# Fitting a nanobody to a mixed hydrophobic and charged surface

A surface that places oily side chains beside charged ones poses a double problem: a binder must cover the former without leaving the latter cut off from water and hydrogen-bond partners. The UPF0102 protein ACU52_00720, from Prevotellaceae, presented such a site, with tryptophans and isoleucines lying among arginines. All structures and binding outcomes described here were computed, and experiments would be needed to confirm them.

Target sequence: MAEHNNIGRWGEQKAAEYLEQHGFRIIWRDWRDGHRDIDIVAIDADCLVVVEVKTRRNADFMAPEQAVDARKIRNLSLAAAKFVRANNIEMPVRFDIVSVTGVPGGPCEINHIEDAFLPLSY

Starting nanobody sequence: QVQLVESGGGLVQPGGRLRLSCAASGFVSSIFLFQWYRQSPGTERELVAAILVRTDRTDYGDSVKGRFTISRDNAKTTVYLEMNSLKPEDTATYYCSAVRGPEPYWGRGTQVTVSS

This is the structural model for those sequences.
């Protein structure tokens, strides 16, 4: 577990476990299409949920700098639109952030921000 | 309206292999994704593998990547999970799932037990 880029993969696994515990259904992990990646695609209630996972070793620098910057919002919005169009999905789309603080084998804290930003597809 | 029937489970020794099948029938139009999930008693369901209907692009959970392969037959009515190098921790009920909208379709599951 403590090998090659494993904290990010650990964080995504913890996020996936958290989401399933809270009634989300994971439908795809680590969607990659060119330069635009989605960490987790899930369904909650009637929405397709695009989840960005942020993993950190400690929480000292999390408040108030947790905001996803405009470039990331744009990239996620474009990735979601392409995923939806490629698969003829008719569900509304929502964007969530899951922050995972900790390290493998140690304490783990999850902060889940639902509907964290609006898509940029007009 | 969509029925999913899993088969192919059973008892196998560590290092062995099994092939699970999921026969899909009924009104299958607009299904965009098939998945295999698994669940052991007292745990949450875990995504094992997924396949997109339009492109046959596949995705795998970290614990099975490189050992399991999801595929579909030529008629695209049966979804398979080829499981190799099986470990005791792969012991679970395996469920086939089909996704069209917010509510997925589930099969009844097939039991896989890996023990010496």
């Amino acid at each position: 577990m403590a090998e090659h880029n494993n904290i990010g993969r650990w964080g995504e696994q913890k996020a996936a476990e958290y989401l399933e515990q809270h009634g989300f259904r994971i439908i795809w992990r680590d969607w990659r299409d060119g330069h635009r990646d989605i960490d987790i695609v899930a369904i909650d209630a009637d929405c397709l949920v695009v989840v960005e996972v942020k993993t950190r070793r400690n929480a000292d620098f999390m408040a108030p700098e947790q905001a996803v910057d405009a470039r990331k919002i744009r990239n996620l919005s474009l990735a979601a639109a392409k995923f939806v169009r490629a698969n003829n999905i008719e569900m509304p789309v929502r964007f969530d952030i899951v922050s995972v603080t900790g390290v493998p084998g140690g304490p783990c804290e999850i902060n889940h921000i639902e509907d964290a930003f609006l898509p940029l597809s007009y | 309206q969509v029925q999913l029937v899993e088969s192919g489970g059973g008892l196998v020794q560590p290092g062995g292999r099994l092939r699970l099948s999921c026969a899909a029938s009924g009104f299958v139009s607009s299904i965009f994704l098939f998945q295999w999930y698994r669940q052991s008693p007292g745990t949450e369901r875990e995504l094992v593998a997924a396949i997109l209907v339009r492109t046959d692009r596949t995705d795998y959970g970290d614990s099975v990547k490189g050992r399991f392969t999801i595929s579909r037959d030529n008629a695209k009515t049966t979804v398979y999970l080829e499981m190799n190098s099986l470990k005791p921790e792969d012991t679970a009920t395996y469920y086939c799932s089909a996704v069209r909208g917010p509510e997925p379709y589930w099969g009844r599951g097939t039991q896989v037990t890996v023990s010496s």

In the starting model, the binder's three recognition loops (CDR1, CDR2 and CDR3) and parts of its framework met the target. Every change was made in the binder, always on the best design so far.

## Design 1: F32->Y

F32, in CDR1, rested against target residues I27, N87, I89 and M91. Binding after F32->Y was predicted to be much weaker, and the starting design was kept. No reliable bound arrangement emerged. The added hydroxyl may have been hard to accommodate in this version of the interface, but there were no contacts to confirm that.

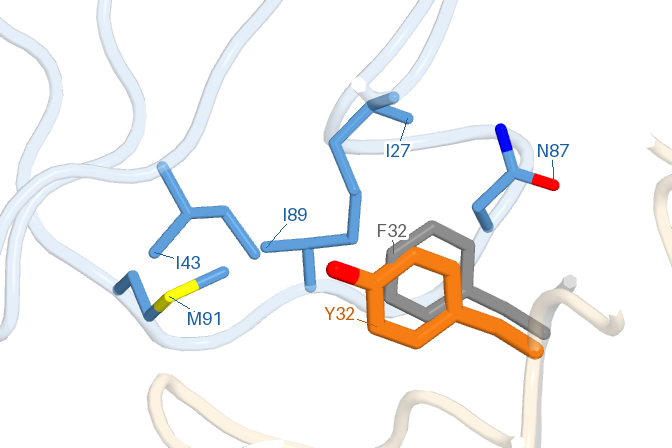
F32->Y near target I27, I43, N87, I89 and M91, with the old side chain gray, the new one orange and target residues blue. Dashes in these pictures mark polar contacts in a single prediction; the description keeps to bonds found in a majority of the models.

## Design 2: D59->E

D59, in CDR2, touched target W28 and hydrogen-bonded to the backbone of target R29. In the D59->E variant, the modelled association was weaker than in the starting design, so aspartate stayed. E59 still touched W28 but lost the hydrogen bond. Since the charge was unchanged, a less suitable placement of the carboxylate was a likely cause.

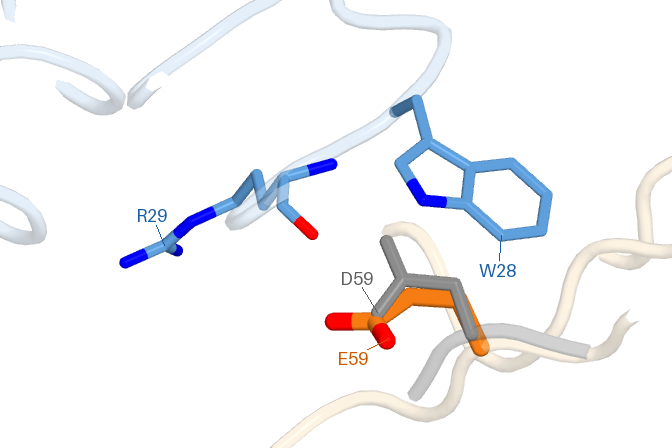
D59->E beside target W28 and R29.

## Design 3: S30->G

S30, in CDR1, had no lasting contact with the target. The sequence containing S30->G was predicted to bind about as tightly as before and was not adopted. Glycine made no steady contact either, suggesting that this side chain contributed little.

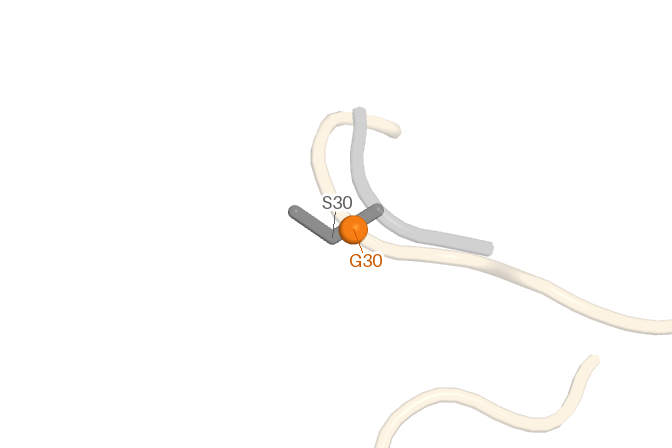
S30->G, with no target residue near enough to be shown.

## Design 4: L52->V, D59->T, S97->A, P102->A

In CDR2, L52 lay against target W28 and W31, while D59 engaged target W28 and the R29 backbone. In CDR3, S97 hydrogen-bonded to target R25, and P102 touched target D46 and M91. With these four changes, the binder was predicted to hold the target far less firmly, and all were discarded. The model could not place it with confidence. Lost packing or hydrogen bonding was plausible, but no single change could be blamed.

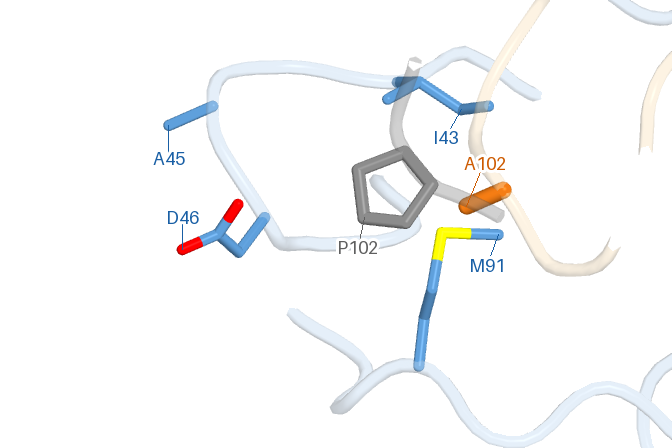
P102->A, with the variant laid onto the earlier design's pose, near target I43, A45, D46 and M91.

## Design 5: P102->V

This change altered only CDR3's P102, the neighbour of target D46 and M91. The calculation flagged P102->V as probably much looser than the starting design, so proline remained. No dependable complex was found. Proline restricts the backbone, and its ring may have held the loop in a shape that branched valine could not reproduce.

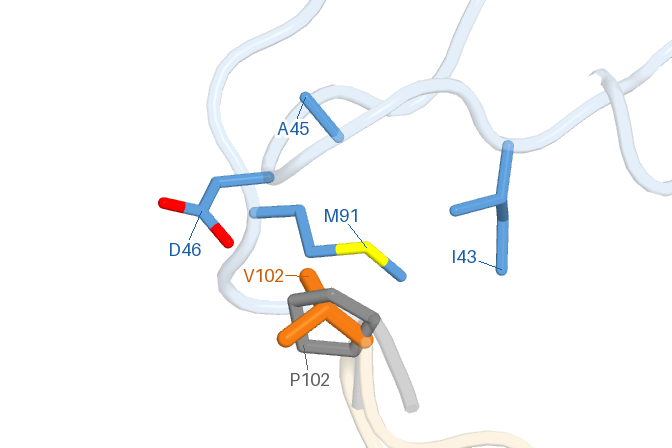
P102->V near target I43, A45, D46 and M91.

## Design 6: L52->N, D59->G

Both CDR2 residues touched target W28, with L52 also reaching target W31 and D59 the target's R29 backbone. In this variant, predicted recognition of the target was far poorer than in the starting design, and the pair was dropped. The binding geometry was unresolved. A polar amide and a residue without a side chain might have covered the tryptophan poorly, although their effects could not be separated.

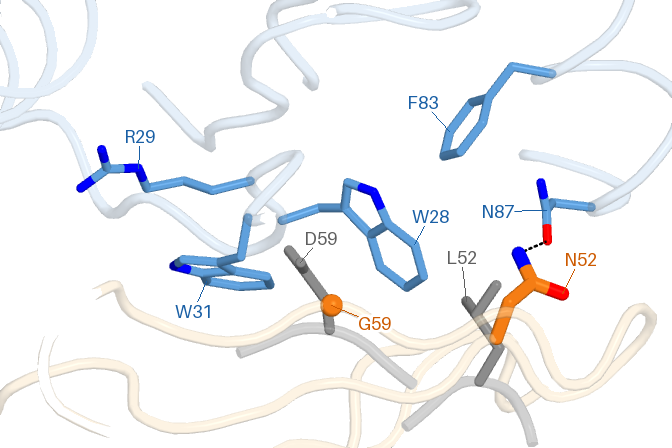
L52->N and D59->G with target W28, R29, W31, F83 and N87.

## Design 7: L33->F, L52->T, T58->G, G101->Y

L33, in CDR1, sat against target I27 and W28, and L52 against target W28 and W31. T58, in CDR2, only grazed target W28, as CDR3's G101 did target I43 and M91. Computed binding after these changes was much weaker, and none was kept. Bulk had been added in two places and removed in two others, but without a credible complex the cause remained unknown.

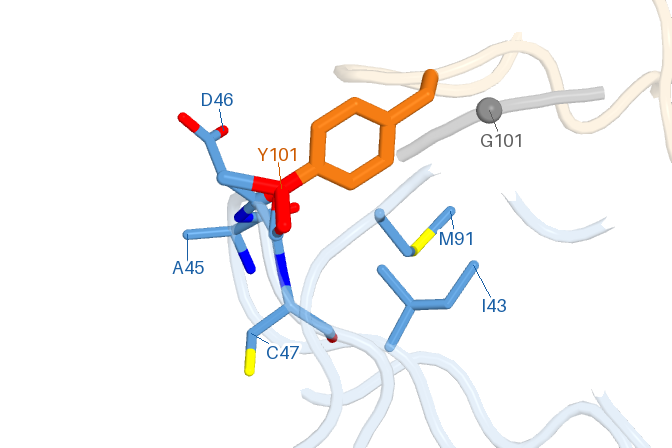
G101->Y near target I43, A45, D46, C47 and M91.

## Design 8: F32->L, I51->V

F32 covered the target patch of I27, N87, I89 and M91, whereas I51, in CDR2, made no steady contact. In this variant, the predicted association was far weaker than in the starting design, which remained the best. No trustworthy placement was obtained. Leucine may have been a poor substitute for a flat aromatic ring, though an effect of V51 on the binder's own structure could not be excluded.

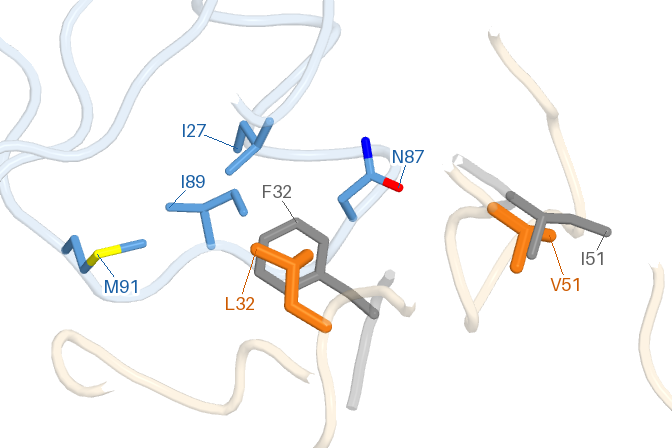
F32->L and I51->V with target I27, N87, I89 and M91.

## Design 9: S29->E, L52->N, R57->E, P104->A

The binder's S29, in CDR1, had no regular partner. L52 and R57, in CDR2, both lay against target W28 and W31, and R57 also hydrogen-bonded to the target's R32 backbone. P104, in CDR3, touched target R25. The sequence containing these changes was predicted to bind much more loosely and was set aside. Its position on the target was uncertain. Poorer coverage of the tryptophans was one possible explanation among several.

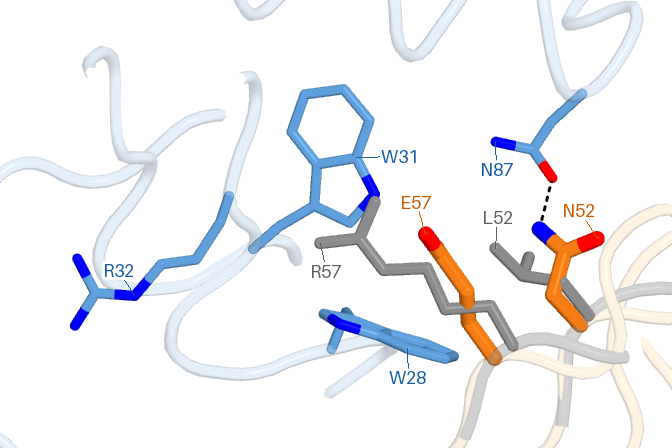
R57->E and L52->N near target W28, W31, R32 and N87.

## Design 10: R54->F, R57->Q

R54, in CDR2, hydrogen-bonded to the backbone of target A86, while R57 met target W28, W31 and the R32 backbone. With R54->F and R57->Q, the modelled binder held the target more firmly, and this became the best design so far.

F54 rested on target N87, and Q57 kept contact with target W28 while hydrogen-bonding to W31. The binder's L52 exchanged target W31 for F83, and its D59 lost the bond to the target's R29 backbone. The new contacts, or less positive charge facing an arginine-rich site, may have outweighed the losses. Neither change was tested alone.

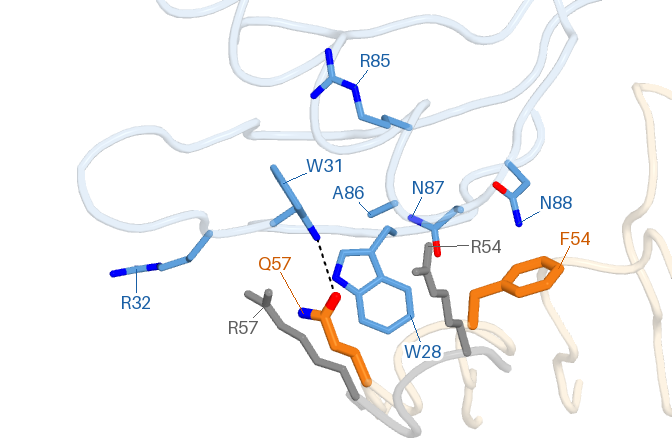
R57->Q and R54->F among target W28, W31, R32, A86 and N87.

## Design 11: F32->W, Q57->H, S97->W, G101->W

F32 touched target I27, N87, I89 and M91, and Q57 met target W28 and W31. S97 hydrogen-bonded to target R25, and G101 brushed target I43 and M91. The calculation flagged this combination as probably far looser than design 10, and it was rejected.

The binder shifted on the target. W32 lacked the contact with target M91, and H57 touched both target tryptophans without the hydrogen bond. W97 lay on target R25 and I27, and W101 on target M91 and P92. Binder residues L33, Q35 and P102 lost their links to target W28, R25 and D46, respectively. Three large indole rings probably demanded more room than the interface offered.

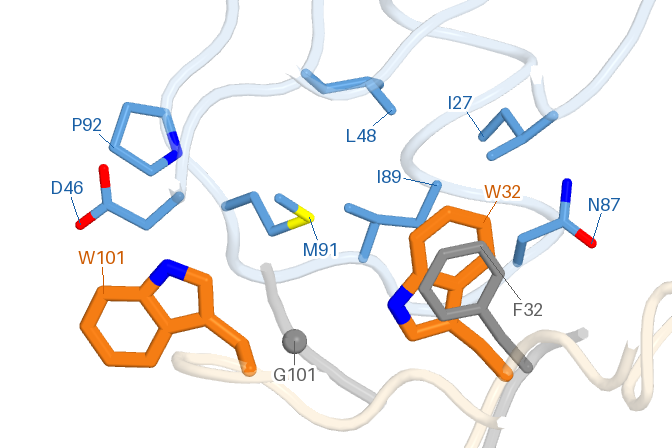
F32->W and G101->W near target I27, D46, N87, I89, M91 and P92.

## Design 12: V28->I, F54->K, Q57->K, P102->F

The binder's V28, in CDR1, made no lasting contact. F54 touched target N87, Q57 met target W28 and W31, and P102 lay against target D46 and M91. Predicted recognition in this variant was far poorer than in design 10, which stayed in place. No convincing complex emerged. The lysines added positive charge, and the proline was lost, as in design 5; either could have contributed.

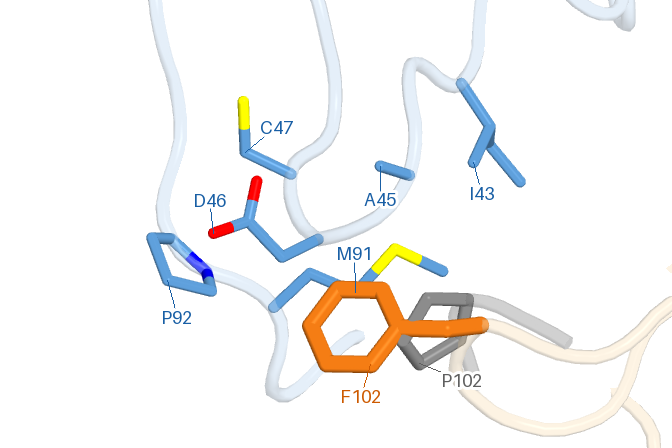
P102->F near target I43, A45, D46, C47, M91 and P92.

## Design 13: L33->I, G101->F

L33 contacted target I27 and W28, while G101 only skimmed target I43 and M91. Binding after these changes was computed to be weaker than in design 10, and neither was retained. I33 kept the same partners, and F101 reached target D46 and M91. However, binder F32 lost target N87 and M91, and binder P102 lost target D46. The new ring may have displaced its neighbours from surface they already covered.

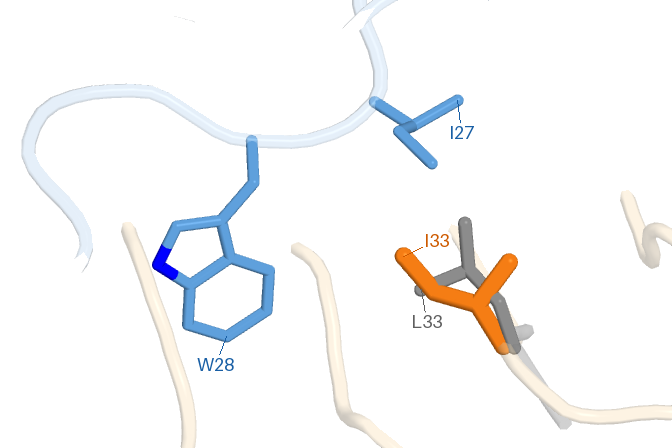
L33->I beside target I27 and W28.

## Design 14: G101->S

Here G101, with its faint contacts to target I43 and M91, received a small polar side chain. In the G101->S variant, the predicted association was about as strong as in design 10, so glycine was kept. S101 only grazed target M91, suggesting that a small residue fitted here but added little.

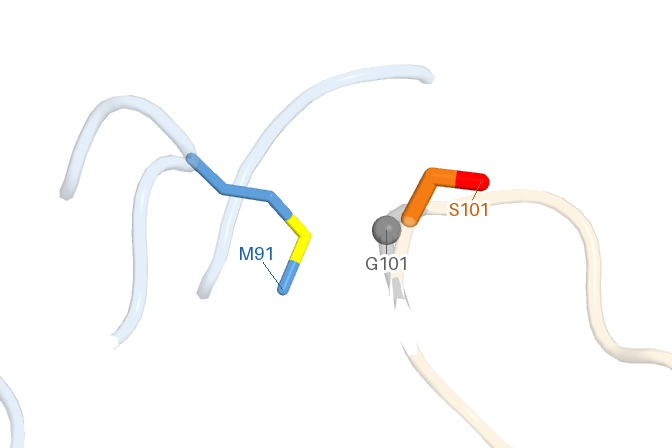
G101->S beside target M91.

## Design 15: F32->Y, T58->V

F32 lay against target I27, N87, I89 and M91, and T58 lightly touched target W28. The sequence containing F32->Y and T58->V was predicted to bind more tightly than design 10 and replaced it as the best design so far.

Y32 touched target N87 and I89, V58 still only brushed target W28, and binder T55 gained contact with target A86. These contacts did not fully explain the gain. F32->Y alone had fared badly in design 1, so its effect apparently depended on context, here the accompanying valine or the inherited F54 and Q57.

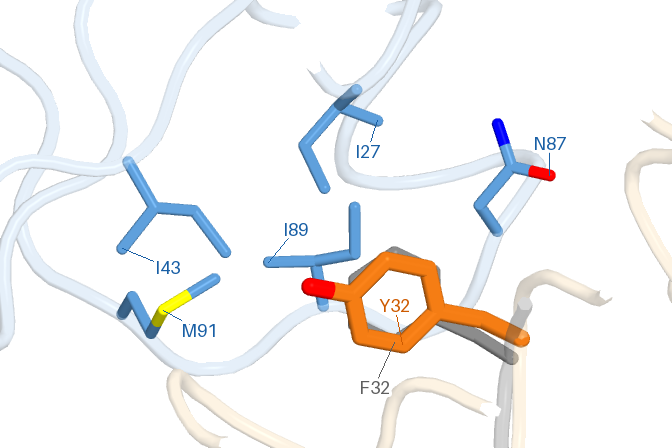
F32->Y near target I27, I43, N87, I89 and M91.

## Design 16: P104->A

P104, in CDR3, rested against target R25. With P104->A, the binder was expected to hold the target more firmly than design 15, and the change was carried forward. A104 touched the same arginine, so the contacts offered no explanation. Removing the proline ring may have let this part of the loop settle more comfortably.

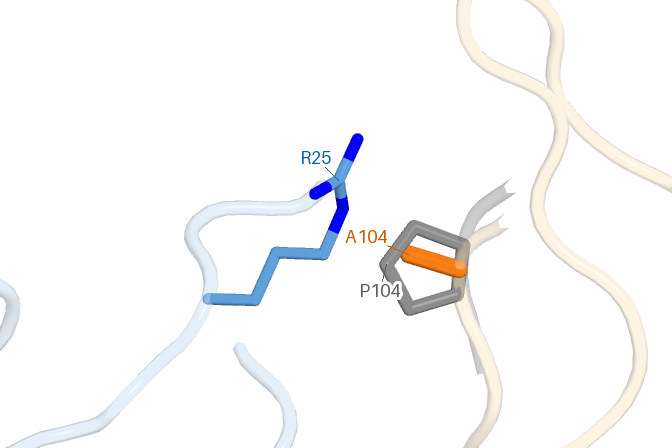
P104->A beside target R25.

## Design 17: V58->T, D59->R, V99->T, E103->D

In CDR2, V58 grazed target W28 and D59 lay against it. In CDR3, V99 touched target R25 and I27, while E103 had no steady partner. The calculation flagged these changes as probably tighter than design 16, and all four were adopted.

R59 lay along target W28 and R29 and restored the hydrogen bond to the R29 backbone. T99 and the backbone of binder P102 now hydrogen-bonded to target R25. Binder Q35 and S97 lost their bonds to that arginine, and Q35 also lost its bond to the target's I26 backbone. T58 and D103 only brushed target W28 and R25, respectively. The reach of R59 and the rearranged hydrogen bonds probably helped, though no change was isolated.

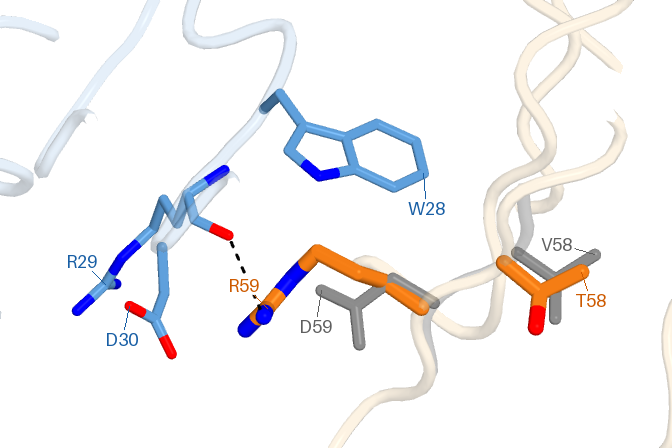
D59->R and V58->T near target W28, R29 and D30.

## Design 18: L52->F, A104->Q

By this stage, L52 contacted target W28, F83 and N87, and A104 touched target R25. In this variant, predicted recognition was far poorer than in design 17, and both changes were discarded. F52 and Q104 kept the same partners, leaving the large loss unexplained by contacts. Crowding by either larger side chain was possible.

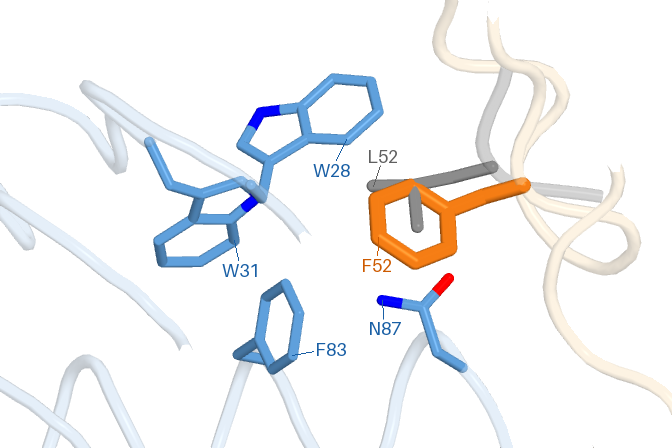
L52->F among target W28, W31, F83 and N87.

## What the target wanted from a binder

Design 17 was the best overall and was predicted to bind far better than the start. It carried F32->Y, R54->F, R57->Q, D59->R, V99->T, E103->D and P104->A, and its interface was modelled with confidence.

Final nanobody sequence: QVQLVESGGGLVQPGGRLRLSCAASGFVSSIYLFQWYRQSPGTERELVAAILVFTDQTRYGDSVKGRFTISRDNAKTTVYLEMNSLKPEDTATYYCSATRGPDAYWGRGTQVTVSS

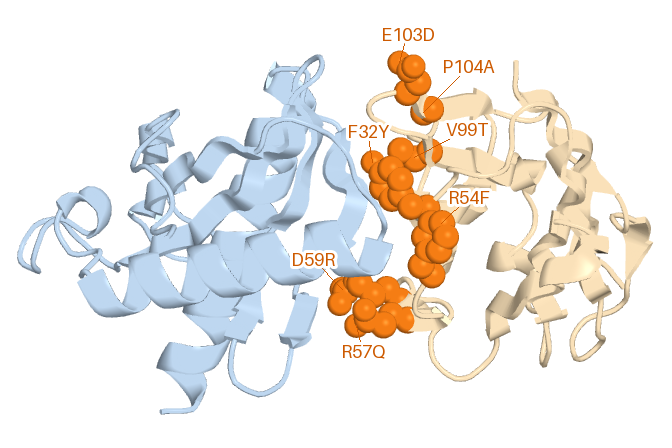
The final complex, with the target pale blue, the binder pale orange and side chains that differ from the start as orange spheres.

The predictions favored surrounding target W28 with binder L33, A50, L52, Q57 and R59. The first three supplied aliphatic surface, while the last two combined packing with hydrogen bonds to target W31 and the R29 backbone. Around target A86 to I89, they favored aromatic rings at binder positions 32 and 54, supported by T55. Target R25 was best served by the hydroxyl of binder T99, the backbone of P102 and a small A104. P102 also covered target D46 and M91, and framework residue D62 kept a salt bridge to target R9.

The predictions argued against replacing binder P102 or placing glutamate at position 59. Designs that replaced L52 or put an aromatic ring at position 101 also consistently fared worse, though always alongside other changes. Overall, they favored well-fitted side chains over added bulk, with the choice between phenylalanine and tyrosine at position 32 depending on the rest of the binder.